Substitutions in a minibinder against bacterial cytochrome c

Target, bacterial cytochrome c: MKKLMLALAFTSVAAFAADTTITATMQLMDRGMQQVQRGFMYNSKSEILKGIDTLKNSDAIFKTVDVTTFIPNNKKVRVTQNITNNLSEDLEVLRKAIENNEFTTATEKYGKVLNDCVACHTVIRGW

Starting binder: GPTAEDIRAALKAGDPEEALALAVQMLEEQELDASELSEITALLVEIIALARKQGDIELVREATRQGGLAYGQSS

All structures and substitution effects described here are inferred from computational predictions, not measured.

Trial 1. Problem: The starting binder is the current lead, and it has no reliable pose from which to read contacts. What do Thr41Trp and Ala42Gln in its helix 3 do? Solution: The pair is predicted to be deleterious. The pose stays uncertain, and neither substitution can be blamed alone.

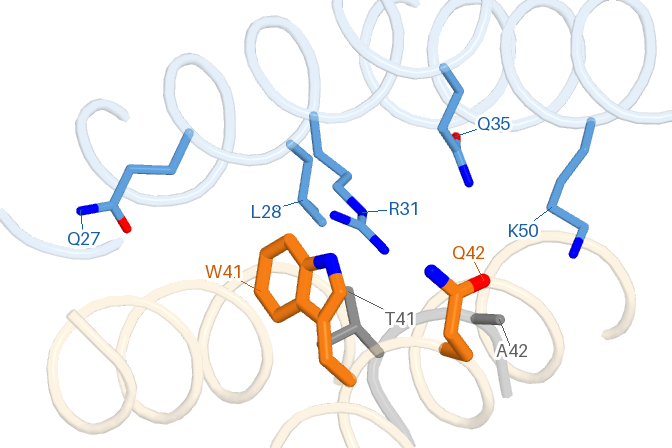
Thr41Trp and Ala42Gln with target Leu28, Arg31, Gln35 and Lys50; old side chains are gray, new ones orange and target residues blue. Throughout, dashed lines are the polar contacts of just the one model drawn; the text follows the consensus of the predictions, so the two can differ.

Trial 2. Problem: How does Thr41Lys, which adds a positive charge to helix 3, fare alone? Solution: It is predicted to destabilize the complex. No dependable contacts are available to explain why.

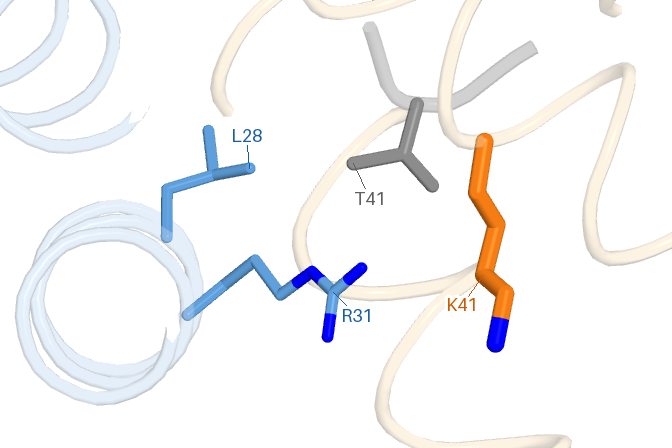
Thr41Lys with target Leu28 and Arg31.

Trial 3. Problem: Gly68Ile adds a branched hydrophobic side chain to helix 4, at a position of unknown contacts. What follows? Solution: A deleterious effect is predicted, and the binder's placement remains unresolved.

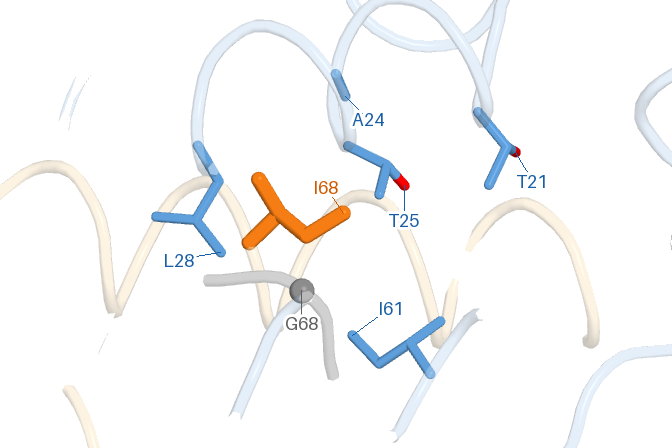
Gly68Ile with target Ala24, Thr25 and Leu28, the old binder overlaid on the new pose.

Trial 4. Problem: Tyr71Thr trades an aromatic residue in helix 4 for a small polar one. Does it matter? Solution: The trade is predicted to be deleterious. Losing the ring may cost packing surface, though neither pose is trustworthy.

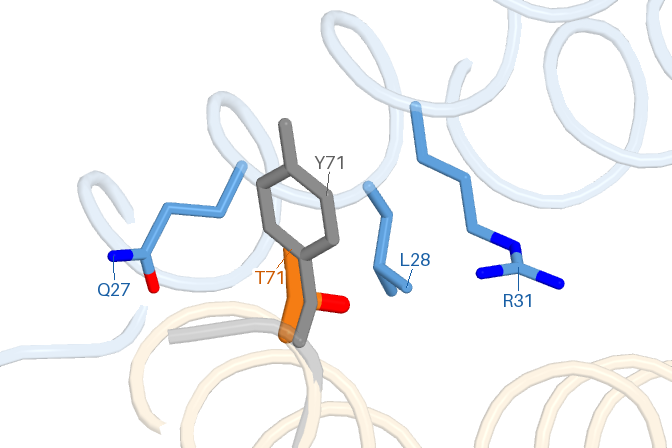
Tyr71Thr with target Gln27, Leu28 and Arg31, the old binder overlaid on the new pose.

Trial 5. Problem: Ser38Ala removes a hydroxyl from helix 3, and Arg61His shortens a basic side chain in helix 4. What is their joint effect? Solution: They are predicted to destabilize the complex, for reasons the uncertain structure leaves open.

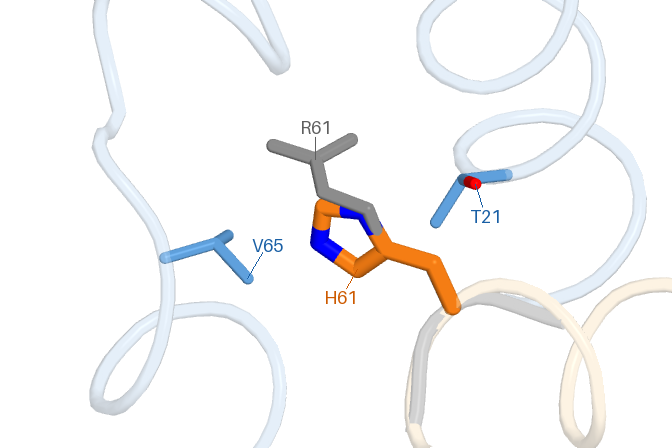
Arg61His with target Thr21 and Val65, the old binder overlaid on the new pose.

Trial 6. Problem: What about Gly68Ser, a small polar addition to helix 4? Solution: Like isoleucine, serine is predicted to be deleterious. Space may be tight here, but there is no firm pose to confirm it.

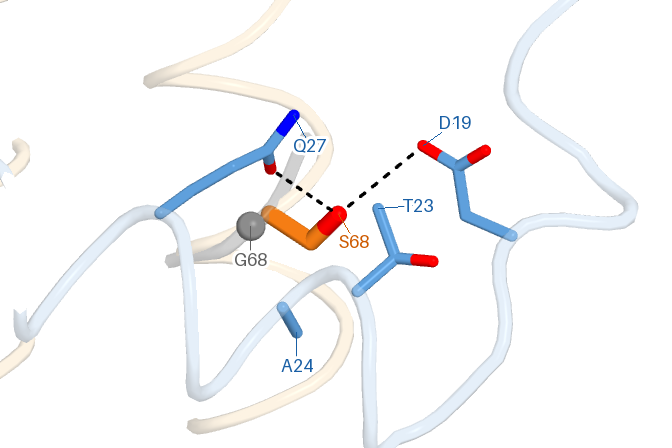
Gly68Ser with target Thr23, Ala24 and Gln27, the old binder overlaid on the new pose.

Trial 7. Problem: Binder Ala49 in helix 3 has no established partner. What does Ala49Gln do? Solution: It is predicted to be neutral and is not kept. The glutamine rests against target Asn57, apparently without net benefit.

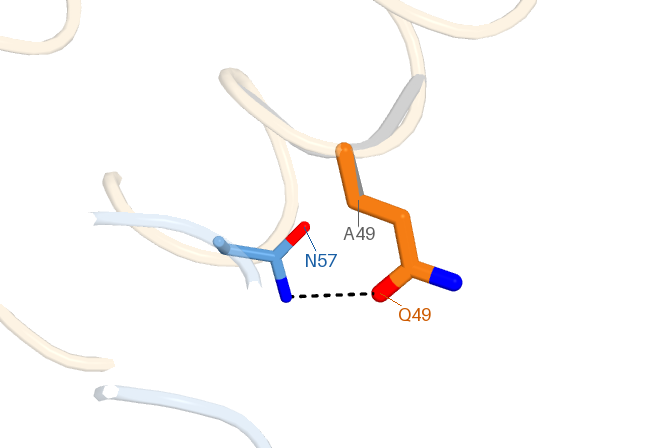
Ala49Gln with target Asn57, the old binder overlaid on the new pose.

Trial 8. Problem: Tyr71Phe keeps the ring in helix 4 but drops its hydroxyl. How does the binder respond? Solution: The substitution is predicted to be deleterious. The pose is again doubtful, but both replacements at this position suggest a preference for tyrosine.

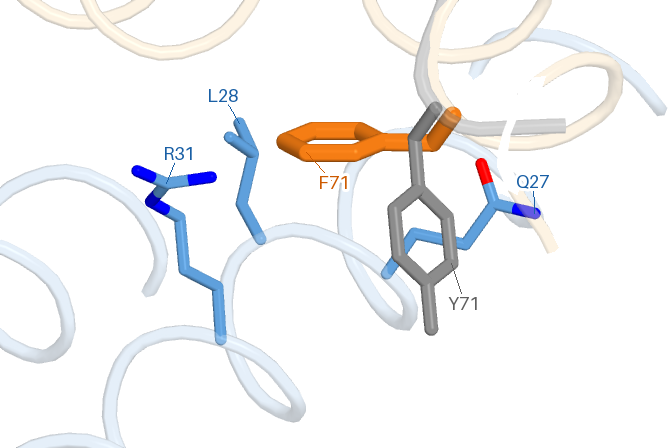
Tyr71Phe with target Gln27, Leu28 and Arg31, the old binder overlaid on the new pose.

Trial 9. Problem: Ala42Asp puts a negative charge on helix 3, where the alanine has no established partner. What results? Solution: It is predicted to be strongly beneficial, and this variant becomes the current lead. Asp42 forms salt bridges with target Arg31 and Lys50 and a hydrogen bond with target Gln35. Matching this basic patch with a carboxylate probably anchors the binder.

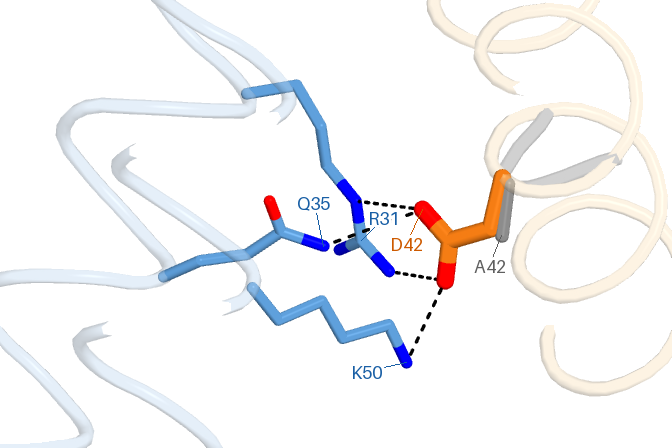
Ala42Asp with target Arg31, Gln35 and Lys50, the old binder overlaid on the new pose.

Trial 10. Problem: In binder helix 4, Glu62 has no consistent partner, while Tyr71 lies against target Gln27, Asp30 and Arg31 and hydrogen-bonds to Asp30. What do Glu62Met and Tyr71Phe do? Solution: Together they are predicted to destabilize the complex. Met62 meets target Phe10, and Phe71 keeps the ring's packing and adds target Gln34. The lost hydrogen bond is a plausible cost, consistent with trial 8, though Met62 may contribute.

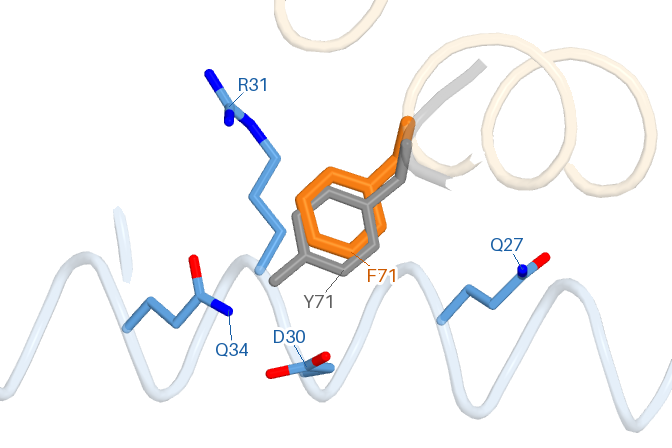
Tyr71Phe with target Gln27, Asp30, Arg31 and Gln34.

Trial 11. Problem: Binder Glu17 in helix 2 makes no lasting contact, and binder Thr64 in helix 4 sits against target Ala24 and Thr25. How do Glu17Phe and Thr64Tyr fare? Solution: They are predicted to be severely deleterious. The pose becomes unreliable, perhaps because tyrosine cannot fit the threonine's space, although its effect is not isolated.

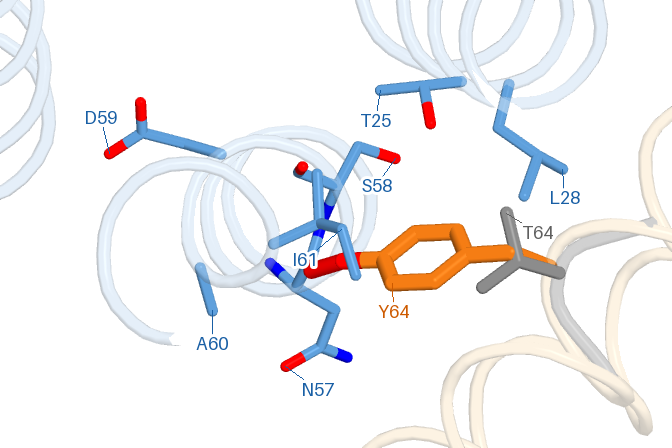
Thr64Tyr with target Thr25, Leu28, Asn57 and Ile61.

Trial 12. Problem: In binder helix 4, Glu58 lacks a regular partner and Gly67 grazes target Leu28. What follows from Glu58Asp and Gly67Asn? Solution: A large destabilization is predicted, leaving no well-defined pose. Asparagine may crowd the target leucine, but Asp58 could also matter.

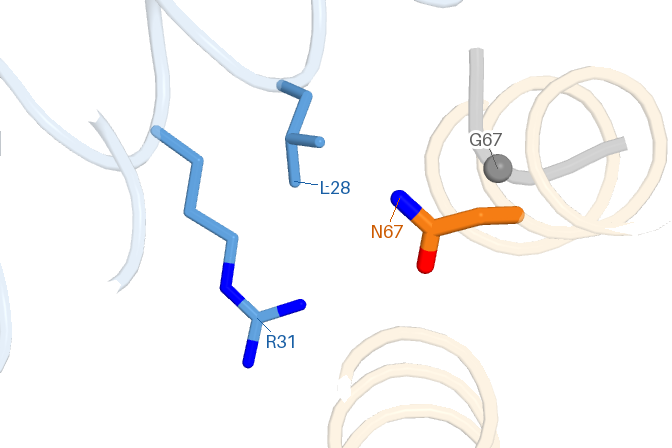
Gly67Asn with target Leu28 and Arg31.

Trial 13. Problem: In the current lead, Ala49 just brushes target Asn57. What does Ala49Gln do in this background? Solution: Here it is predicted to be deleterious. Gln49 makes the same faint contact, while binder Thr64 loses its packing against target Ala24. Given the neutral result in trial 7, glutamine may cost something only when there is a settled interface to disturb.

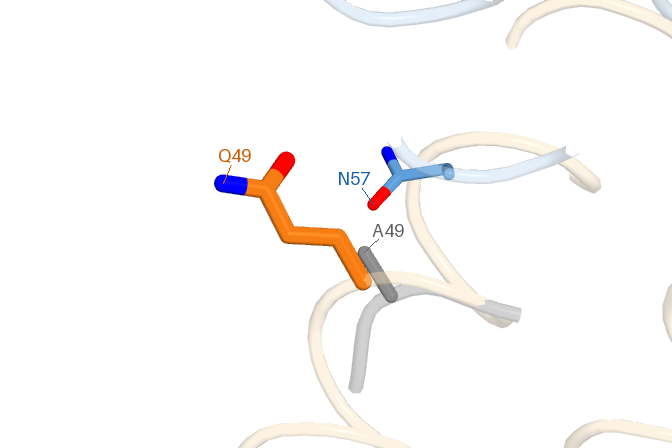
Ala49Gln with target Asn57.

Trial 14. Problem: Binder Leu69 and Gly72 in helix 4 both skim target Gln27. What is the effect of Leu69Ser with Gly72Ile? Solution: The pair is predicted to stabilize the complex, and both join the current lead. Ile72 packs against target Gln27, Ser69 stays marginal, and binder Ser38 loses a hydrogen bond to target Arg31. The added packing is the likelier cause, but neither substitution is tested alone.

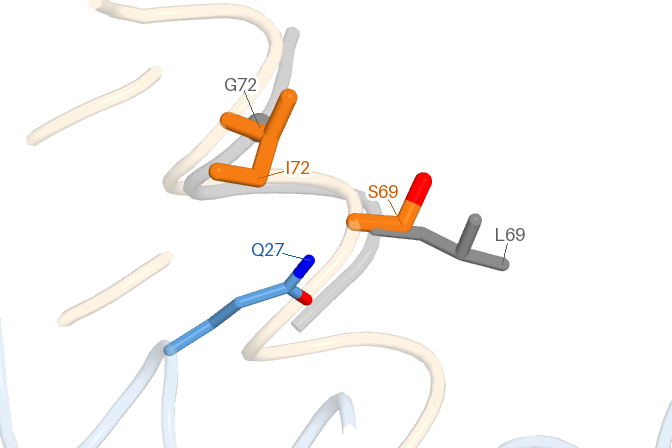
Gly72Ile and Leu69Ser with target Gln27.

Trial 15. Problem: Binder Arg52 in helix 3 hydrogen-bonds to target Asn57 and leans on target Ala60. What does Arg52Pro do? Solution: Proline is predicted to be deleterious. It gives up both interactions for a glancing contact with target Thr64 and may also strain the helix.

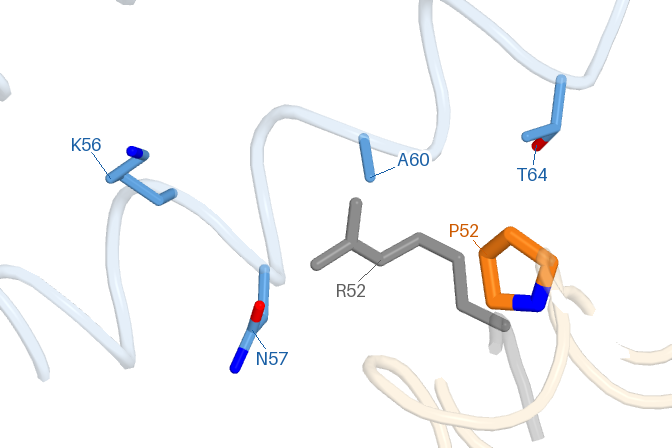
Arg52Pro with target Asn57, Ala60 and Thr64.

Trial 16. Problem: Binder Val45 in helix 3 packs against target Thr54 and Asn57, while binder Arg61 lightly contacts target Thr21, Ile61 and Val65. How do Val45Glu and Arg61Glu fare? Solution: The combination is predicted to be neutral and is not retained. Glu45 meets target Leu28 and hydrogen-bonds to target Asn57, Glu61 packs against target Thr21 and Val65, and binder Ser38, Thr41 and Ile48 gain contacts. Hydrogen bonds lost from binder Asp42 to target Gln35 and from binder Arg52 to target Asn57 may offset these gains.

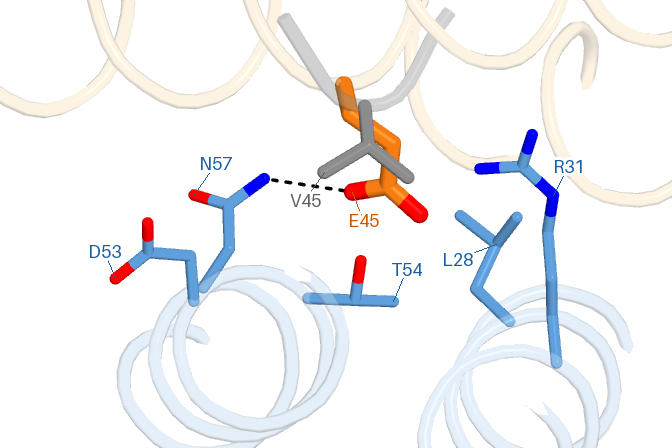
Val45Glu with target Leu28, Thr54 and Asn57.

Trial 17. Problem: Binder Val60 in helix 4 rests on target Ile61. What does Val60Ala do? Solution: It is predicted to be strongly beneficial and is kept. The alanine scarcely reaches that isoleucine, but binder Val45 now packs against target Leu28, and binder Ile48 against target Asn57 and Ile61. The smaller side chain probably lets helix 3 settle closer.

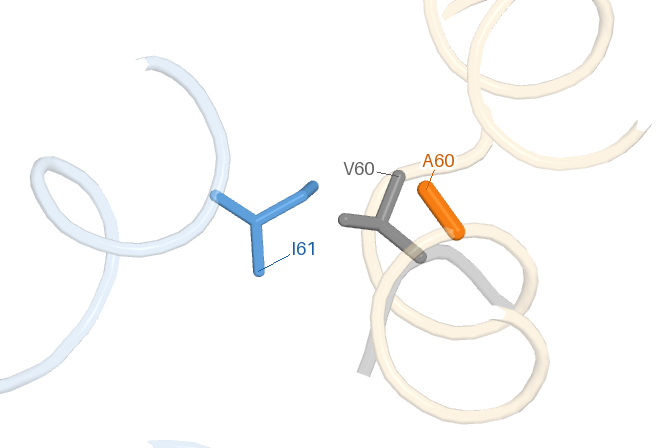
Val60Ala with target Ile61.

The best design overall carries Ala42Asp, Val60Ala, Leu69Ser and Gly72Ile, and its confidently modelled complex is predicted to be far more stable than the starting one: GPTAEDIRAALKAGDPEEALALAVQMLEEQELDASELSEITDLLVEIIALARKQGDIELAREATRQGGSAYIQSS

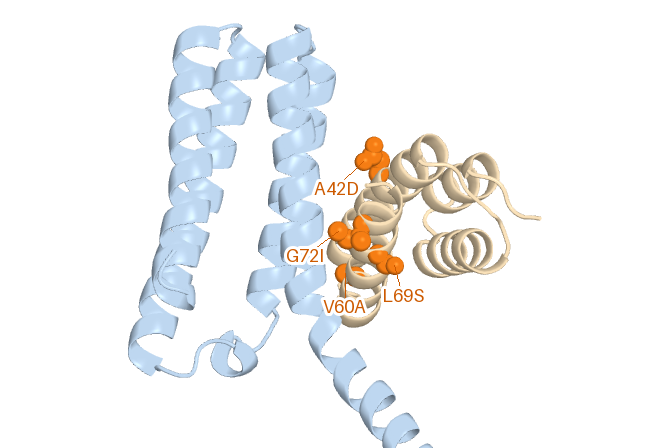
The final complex, with the target pale blue, the binder pale orange and side chains that differ from the start as orange spheres.

The predictions favor a binder that lays helices 3 and 4 against this target's helices. On helix 3, they favor a carboxylate at position 42 for target Arg31, Gln35 and Lys50. Aliphatic Val45 and Ile48 cover target Leu28, Thr54, Asn57 and Ile61, and Arg52 supplies a long hydrogen-bond donor for target Asn57.

On helix 4, they favor tyrosine at 71, with a ring for packing and a hydroxyl for target Asp30, and a small residue at 60. Ile72, introduced alongside Ser69, offers a hydrophobic surface to target Gln27. The binder's compact Thr64 fits against target Ala24, Thr25 and Ile61, while binder Ile57, Arg61 and Arg65 together cover target Thr20, Thr21 and Thr64.

They disfavor lysine at binder position 41, proline at 52, isoleucine or serine at 68, and glutamine at 49 once Asp42 is present. Paired substitutions also suggest, less firmly, avoiding extra bulk at binder positions 64 and 67.